# Nanobody design against a Vibrio DUF3846 protein

The target was a DUF3846 domain-containing protein from the Vibrio harveyi group, possibly a single domain of it.

Target sequence: MSIVIKWELKKEDDEYVLVQSYESVAKNALTSLQKLVGGRIEVITYLDGGALLMNEEALINGSAVWAVPKGHYLDRFIPEHFVVQGHKVIAGPVLLVKDNGEDFLGFESQQKVEEYLKH

Starting nanobody, numbered sequentially along the chain: DVQLVESGGGVVQPGGSLRLSCVASGYDFNIRYMGWYRQAPGKEREKVAHILRNGDIDYADSAKGRFTISRDESKNTVYLQMNSLRPEDTAAYYCRAIVRFSVRFYWGQGTLVTVSS

Here is the predicted structure of the unmutated complex.
Amino acid sequence: MSIVIKWELKKEDDEYVLVQSYESVAKNALTSLQKLVGGRIEVITYLDGGALLMNEEALINGSAVWAVPKGHYLDRFIPEHFVVQGHKVIAGPVLLVKDNGEDFLGFESQQKVEEYLKH
Amino acid sequence: DVQLVESGGGVVQPGGSLRLSCVASGYDFNIRYMGWYRQAPGKEREKVAHILRNGDIDYADSAKGRFTISRDESKNTVYLQMNSLRPEDTAAYYCRAIVRFSVRFYWGQGTLVTVSS
């Protein structure tokens, strides 16, 4: 099993909050990643040894739309064409995955993905 | 399956230009996420530019303002126009792609670019 990060807007205690979670991904990652985004995957951007993914139909499937907080990891790396009125705006869940050159997959552990976030 | 064939590499002087091509072939021609990487001797392979399904473009800092990625979907071809070439651009240039419903990448065999006086 391997680990990815998921960010999504959730309703908790009658408030909407942006939640970061660590999600398990099977070795053959496609089905796991599709379940986590709620459909087929699309690449937001490529990183060094990683990528940000979303649902390719999120803008049309009723997914929640949310603004990335200033200074957040996603704010640094999501491309500028996602900017709406001064904030980067995303629909639905976003995943941080590992890119080992051959596949998109999960990181070996939660500690490994946390180390990746600092880079 | 999917095959990627790069071309357009060669020897050029500093300040010169080259245009790389990557032609994709295979079943369904459903290649979506194409990009260019390069690897200089003794260095790790690095991103140069990507073009996404919706046409959005992401360049590495070293490529911004000098390189242009483009796509001709009718020919399943992605291009890298490299202008104002510098000796540090010397590398093997690789095309990489993923098909729409996969997490598996495909790589070309590479084309060599040498920038020297």
């Amino acid at each position: 099993m391997s680990i990815v990060i998921k960010w999504e807007l959730k309703k908790e205690d009658d408030e909407y909050v942006l939640v970061q979670s660590y999600e398990s991904v099977a070795k053959n990652a496609l089905t796991s990643l599709q379940k986590l985004v709620g459909g087929r995957i699309e690449v937001i951007t490529y990183l060094d040894g990683g990528a940000l993914l979303m649902n390719e139909e999120a803008l049309i499937n009723g997914s929640a739309v949310w603004a990335v907080p200033k200074g957040h990891y996603l704010d640094r790396f999501i491309p500028e064409h996602f900017v709406v009125q001064g904030h980067k705006v995303i629909a639905g869940p976003v995943l941080l995955v590992k890119d080992n050159g051959e596949d998109f997959l999960g990181f070996e552990s939660q500690q490994k993905v946390e180390e990746y976030l600092k880079h | 399956d999917v095959q990627l064939v790069e071309s357009g590499g060669g020897v050029v002087q500093p300040g010169g230009s080259l245009r790389l091509s990557c032609v994709a072939s295979g079943y369904d021609f459903n290649i979506r996420y194409m990009g260019w990487y390069r690897q200089a001797p003794g260095k790790e392979r690095e991103k140069v530019a990507h073009i996404l399904r919706n046409g959005d473009i992401d360049y590495a800092d070293s490529a911004k303002g000098r390189f242009t990625i483009s796509r001709d979907e009718s020919k399943n071809t992605v291009y890298l126009q490299m202008n104002s070439l510098r000796p540090e651009d010397t590398a093997a240039y690789y095309c990489r792609a993923i098909v729409r419903f996969s997490v598996r990448f495909y790589w070309g065999q590479g084309t060599l670019v040498t920038v020297s006086s």

All structures and outcomes below came from computational prediction, and binding was never measured.

## The CDR1 and CDR3 loops

Trial 1 made Y33F in the nanobody's CDR1, and the modelled interaction got weaker. The mutation removed a hydroxyl from the aromatic ring. Neither this variant nor the starting design could be placed reliably on the target, so the result was uncertain and had no structural explanation.

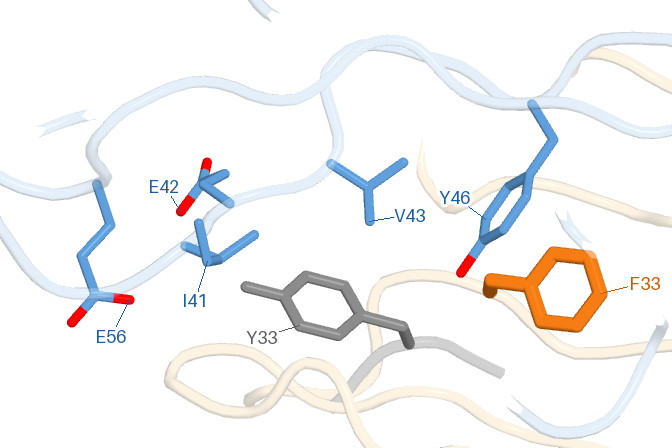
Y33F near target Val43 and Tyr46, with the old side chain in gray, the new one in orange and target residues in blue. Only one of the repeated predictions is pictured each time, with dashes for its possible hydrogen bonds; the discussion ignores those that don't recur across predictions.

V103I in CDR3, tried in trial 2, weakened the modelled interaction relative to the start. Isoleucine added a carbon to the side chain, but the binding geometry remained unresolved and the same doubt applied.

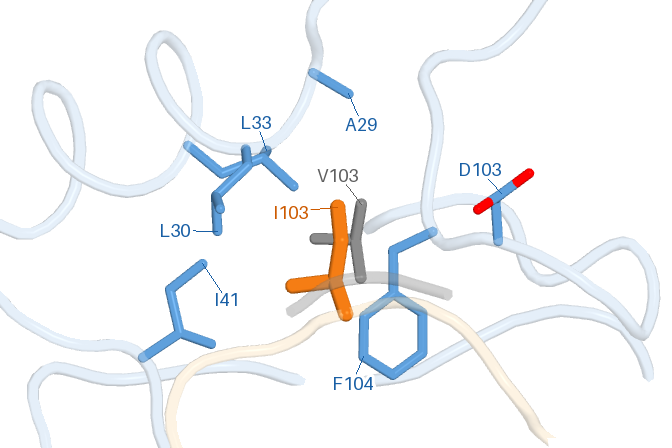
V103I with target Leu30, Leu33 and Phe104.

Trial 3 introduced I98L in CDR3, which strengthened the modelled interaction and gave the best design so far. A defined binding arrangement now emerged, with Leu98 against target Phe104. Leucine is the same size as isoleucine but branches farther from the backbone, which may have suited that ring better.

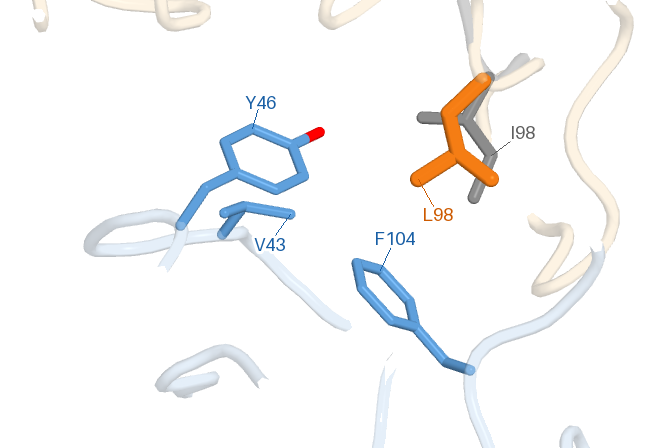
I98L with target Val43, Tyr46 and Phe104.

With R32L/F101D in trial 4, the modelled interaction became much stronger. In CDR1, Arg32 had found no stable partner, whereas Leu32 made a hydrophobic contact with target Val43. In CDR3, Phe101 had rested against target Arg40, and Asp101 kept that contact while adding a salt bridge.

The surrounding interface shifted too. Binder Leu52 reached target Thr45, and binder Asn54 and Arg96 formed hydrogen bonds to the target's Ile44 backbone and Tyr46, respectively. Binder Asp56, Phe105 and Trp107 lost their respective contacts with target His81, Tyr46 and Gly101. Both mutations made chemical sense, but their contributions could not be separated, and they were carried forward together.

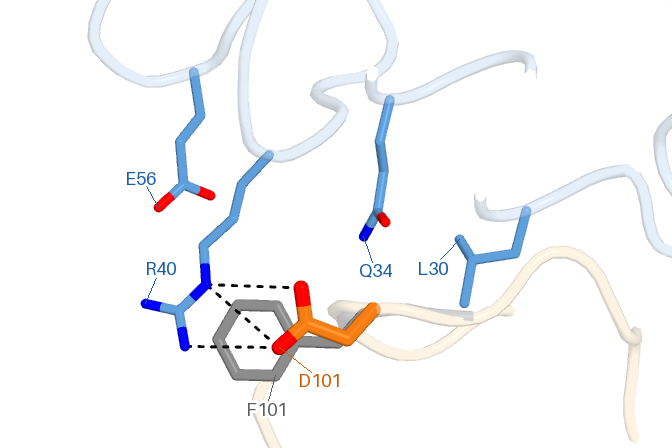
F101D with target Leu30, Gln34 and Arg40.

## CDR2 position 56 and the CDR3 side chains

In trial 5, D56Y in CDR2 left the modelled interaction essentially unchanged. Binder Asp56 had touched target Pro79, and the larger tyrosine also reached target His81, while binder Arg96 lost its hydrogen bond to target Tyr46. The extra contact brought no net benefit, and Asp56 stayed.

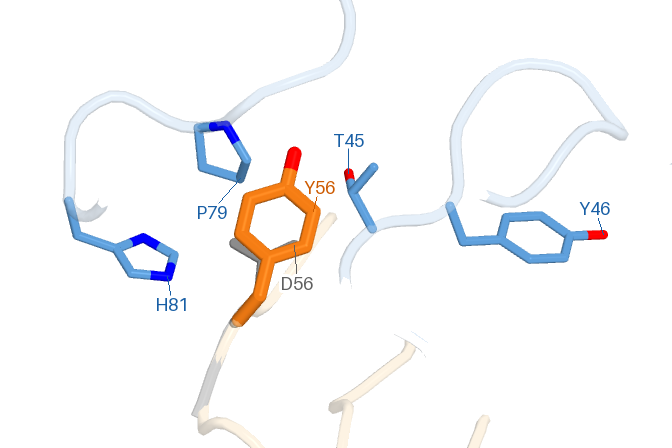
D56Y with target Pro79 and His81.

Trial 6 combined D56E/R96K, with little effect on the modelled interaction. Binder Glu56 remained beside target Pro79 and added a hydrogen bond to target His81. In CDR3, Lys96 preserved arginine's hydrogen bond to target Tyr46 and salt bridge to target Asp99, but lost the bond to the target's Gly101 backbone. The mutations may have been individually neutral or may have offset each other, and neither was kept.

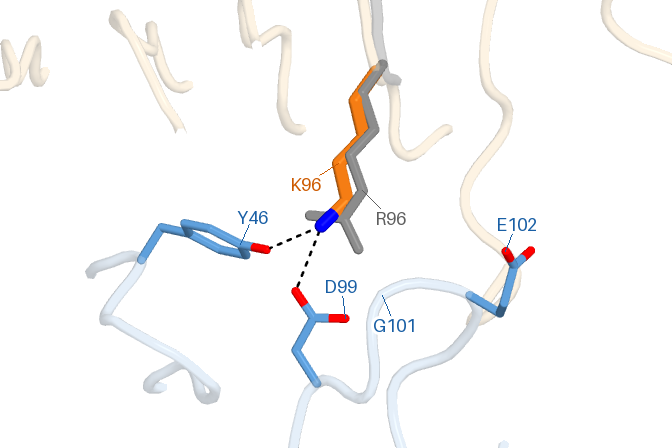
R96K with target Tyr46, Asp99 and Gly101.

The modelled interaction held steady with S102T in trial 7. Serine and threonine at this CDR3 position both only grazed target Leu30. Elsewhere, binder Leu32 and Arg100 gained contacts with target Ile41, as did binder Leu52 with target Tyr46. Against that, binder Arg53 lost its salt bridge to target Glu56, Arg96 its bond to target Tyr46, and Asp101 its packing against target Arg40. These shifts apparently balanced out, and Ser102 remained.

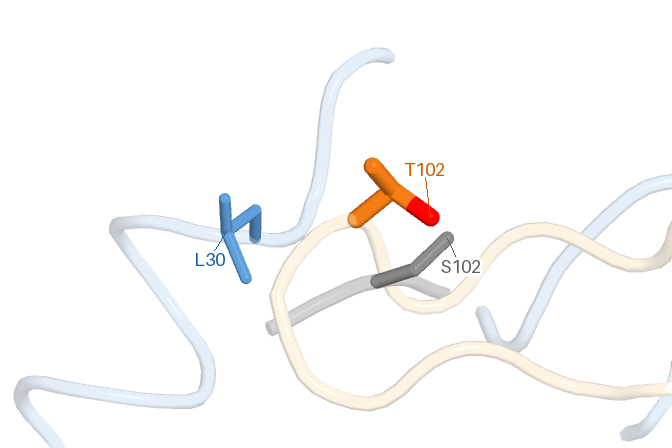
S102T beside target Leu30.

Trial 8 tested D56I, and the modelled interaction was about as strong as before. Like tyrosine, isoleucine extended the contact from target Pro79 to His81. Covering this patch with a hydrophobic side chain seemed to offer little, and the mutation was dropped.

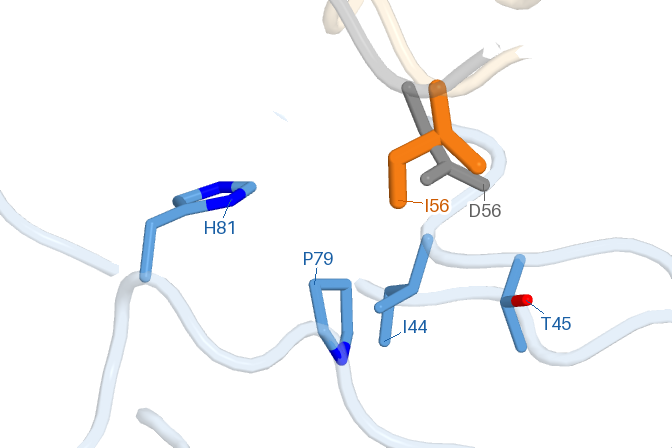
D56I with target Thr45, Pro79 and His81.

D56N followed in trial 9 and made the modelled interaction stronger, becoming part of the best design so far. Asn56 gave up aspartate's contact with target Pro79 and had no persistent partner of its own, so the contacts did not explain the gain. Nor was losing the negative charge a sufficient explanation, since tyrosine and isoleucine had also removed it.

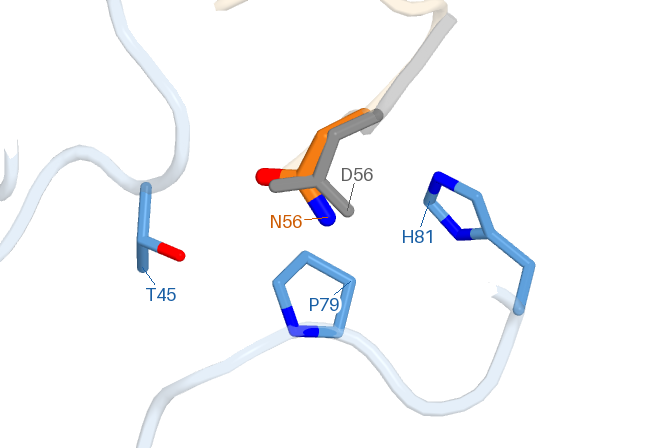
D56N with target Thr45, Pro79 and His81.

## CDR3 along the target's Asp99 to Phe104 stretch

Trial 10 made F105L, and the modelled interaction weakened. Binder Phe105 had lain across target Asp99, Glu102, Asp103 and Phe104, with a main-chain hydrogen bond to Glu102. Leucine kept the bond and most of the packing but no longer reached Asp99. The broad, flat ring probably covered this loop better.

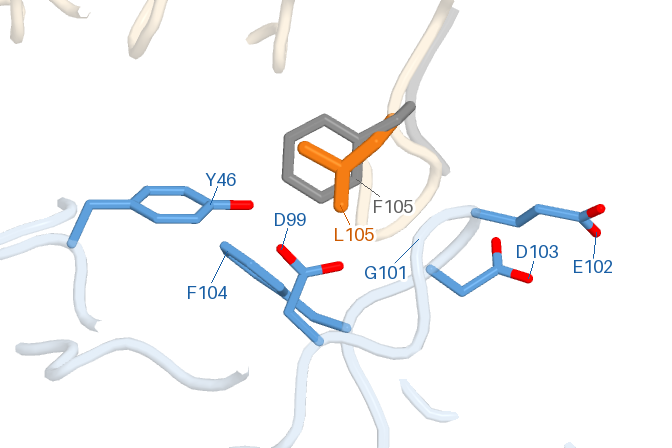
F105L with target Asp99, Glu102, Asp103 and Phe104.

Trial 11 repeated V103I on the best design so far, giving a weaker modelled interaction. Binder Val103 had nestled against target Leu30 and Phe104, its backbone hydrogen-bonded to that of Phe104. Isoleucine retained all of this and also touched target Asp103. No lost contact accounted for the result, though the extra bulk may have fitted poorly so close to the paired backbones.

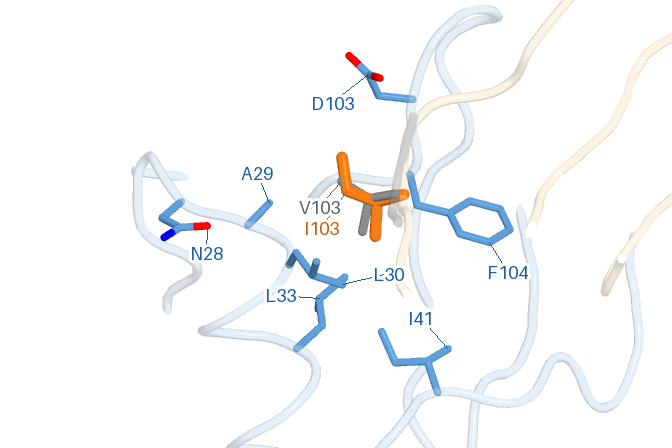
V103I with target Leu30, Asp103 and Phe104.

F105K, in trial 12, left the modelled interaction much weaker. Phenylalanine's contacts along the target loop gave way to a complex that could no longer be predicted with confidence. Lysine might have seemed a match for target Asp99, Glu102 and Asp103, but together with the leucine result, this suggested that the site needed broad nonpolar packing more than an opposite charge.

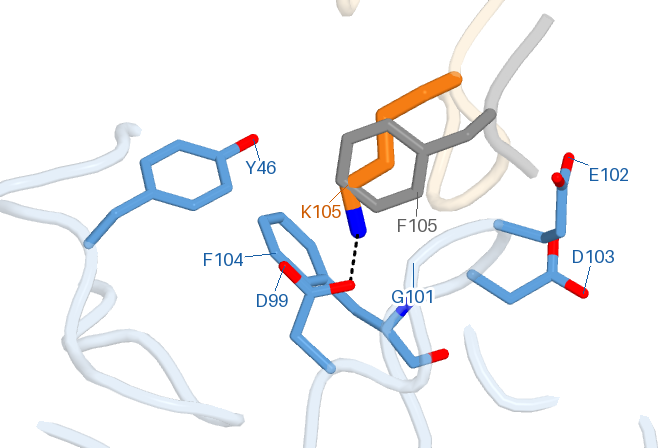
F105K with target Asp99, Glu102, Asp103 and Phe104.

## The target's Arg40 to Tyr46 segment and nearby residues

In trial 13, L52F in CDR2 sharply weakened the modelled interaction. Binder Leu52 had sat against target Val43 and Thr45. Phenylalanine also reached target Tyr46, and binder Arg96 lost its hydrogen bond to that residue. The same bond had vanished without a net penalty in trials 5 and 7, so crowding by the ring was a likelier cause than that loss alone.

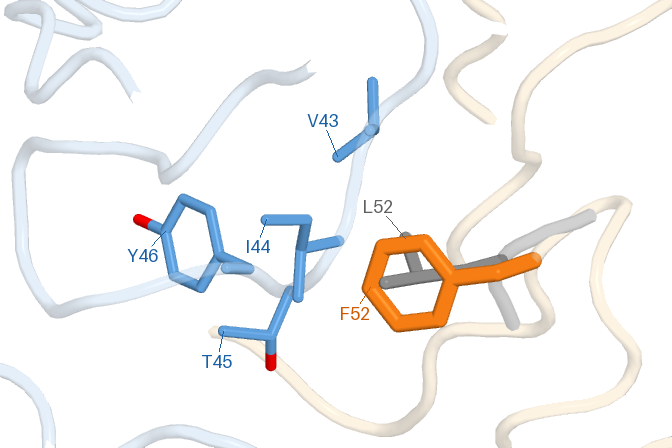
L52F with target Val43, Thr45 and Tyr46.

Trial 14 placed R100Y in CDR3, and the modelled interaction became far weaker. Binder Arg100 had formed a salt bridge with target Glu56 while lying against the like-charged target Arg40. Tyrosine removed that potential repulsion and both touched and hydrogen-bonded to each residue, while binder Asp101 gained a bond to target Gln34. These neutral contacts apparently could not replace the charge pairing with Glu56.

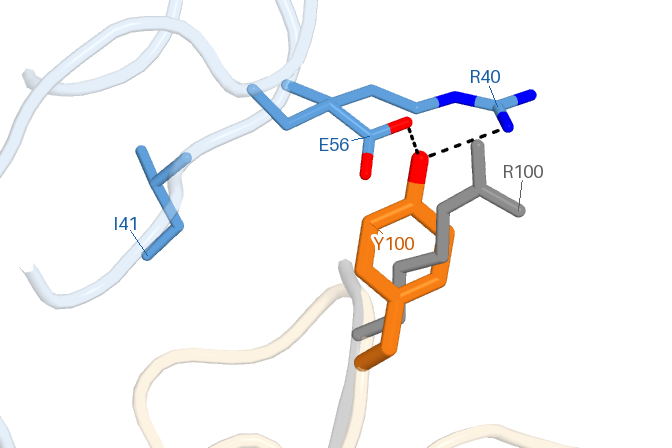
R100Y with target Arg40, Ile41 and Glu56.

A weaker modelled interaction followed D101Y in trial 15. Tyrosine still lay against target Arg40, but offered a hydrogen bond in place of aspartate's salt bridge, and binder Arg100 lost its contact with that arginine. This single mutation supported the idea that a negative charge was useful at binder position 101.

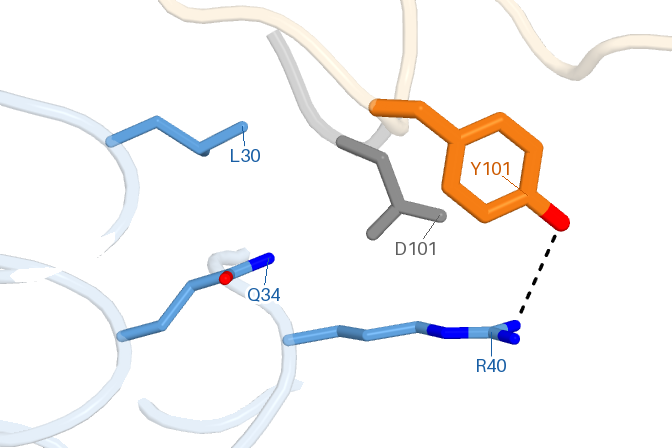
D101Y with target Leu30, Gln34 and Arg40.

Trial 16 reversed a CDR2 charge with R53E, greatly weakening the modelled interaction. Binder Arg53 had formed salt bridges with target Glu42 and Glu56. Glutamate made no lasting contact and was probably repelled by those acidic residues. Binder Asp101 also stopped packing against target Arg40.

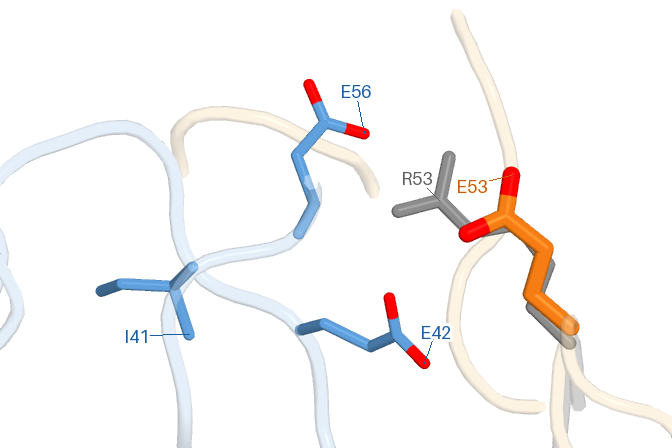
R53E with target Ile41, Glu42 and Glu56.

H50Y/D101M made the modelled interaction much weaker in trial 17. In CDR2, Tyr50 kept histidine's contact with target Tyr46 and added a hydrogen bond to its backbone. Binder Met101 gave up the salt bridge to target Arg40 and only brushed that residue and target Leu30 and Gln34. Binder Arg100 gained a bond to the target's Ile41 backbone, a salt bridge to target Glu42 and packing against target Glu56. Losing Asp101 plausibly contributed, as in trial 15, but neither mutation was tested alone.

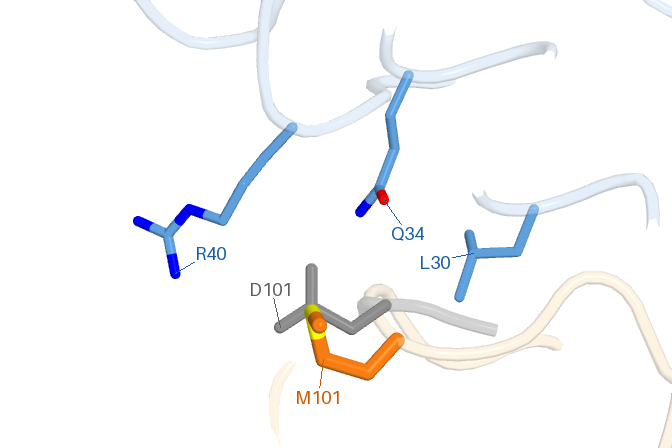
D101M with target Leu30, Gln34 and Arg40.

In trial 18, L98F weakened the modelled interaction. Binder Leu98 had rested on target Phe104, and the larger ring also touched target Asp103. Binder Leu32 gained contact with target Glu42, and binder Arg100 with target Ile41. However, the main-chain hydrogen bond between binder Val103 and target Phe104 disappeared, along with binder Arg96's bond to target Tyr46 and Asp101's packing against target Arg40. The added bulk may have nudged CDR3 out of position.

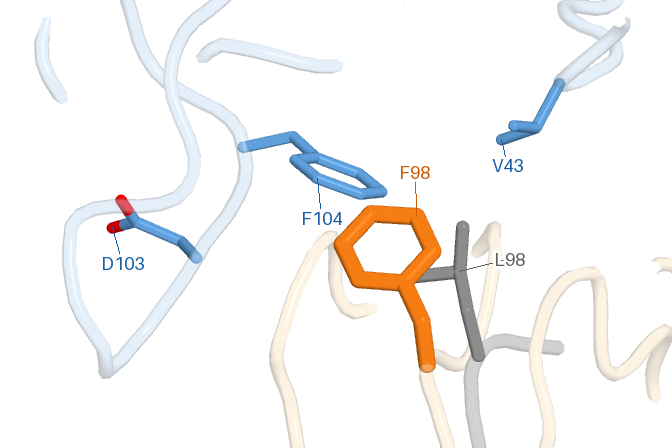
L98F with target Val43, Asp103 and Phe104.

## The whole interface

The best design overall came from trial 9 and carried R32L/D56N/I98L/F101D. Its modelled interaction was much stronger than that of the start, and its interface was predicted with confidence.

Final nanobody sequence: DVQLVESGGGVVQPGGSLRLSCVASGYDFNILYMGWYRQAPGKEREKVAHILRNGNIDYADSAKGRFTISRDESKNTVYLQMNSLRPEDTAAYYCRALVRDSVRFYWGQGTLVTVSS

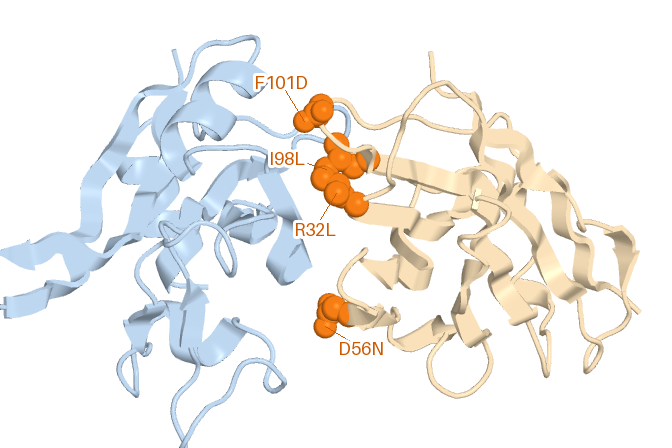
The final complex, with the target in pale blue, the binder in pale orange and the side chains that differ from the start as orange spheres.

Along the target's Val43 to Tyr46 stretch, the predictions favored medium-sized aliphatic side chains, with binder Leu32 on Val43 and Leu52 on Val43 and Thr45. Binder Tyr33 and His50 flanked target Tyr46, and binder Asn54 bonded to the target's Ile44 backbone. At binder position 56, asparagine did best for unclear reasons, and reaching target His81 brought no benefit.

Around target Phe104, the predictions favored a close fit from binder Leu98 and Val103, an aromatic ring at binder position 105, and main-chain hydrogen bonds to target Glu102 and Phe104. Larger side chains at binder positions 52, 98 and 103 were disfavored even though they touched more of the target, as were leucine and especially lysine at 105.

Finally, the predictions favored matched charges: binder Arg53 facing target Glu42 and Glu56, Arg100 facing target Glu56, and Asp101 facing target Arg40. Every trial that removed or reversed one of these binder charges weakened the modelled interaction, even when new hydrogen bonds appeared. Binder Arg96 and Arg104 also paired with target Asp99 and Asp103, respectively, although the need for a positive charge at those positions went untested.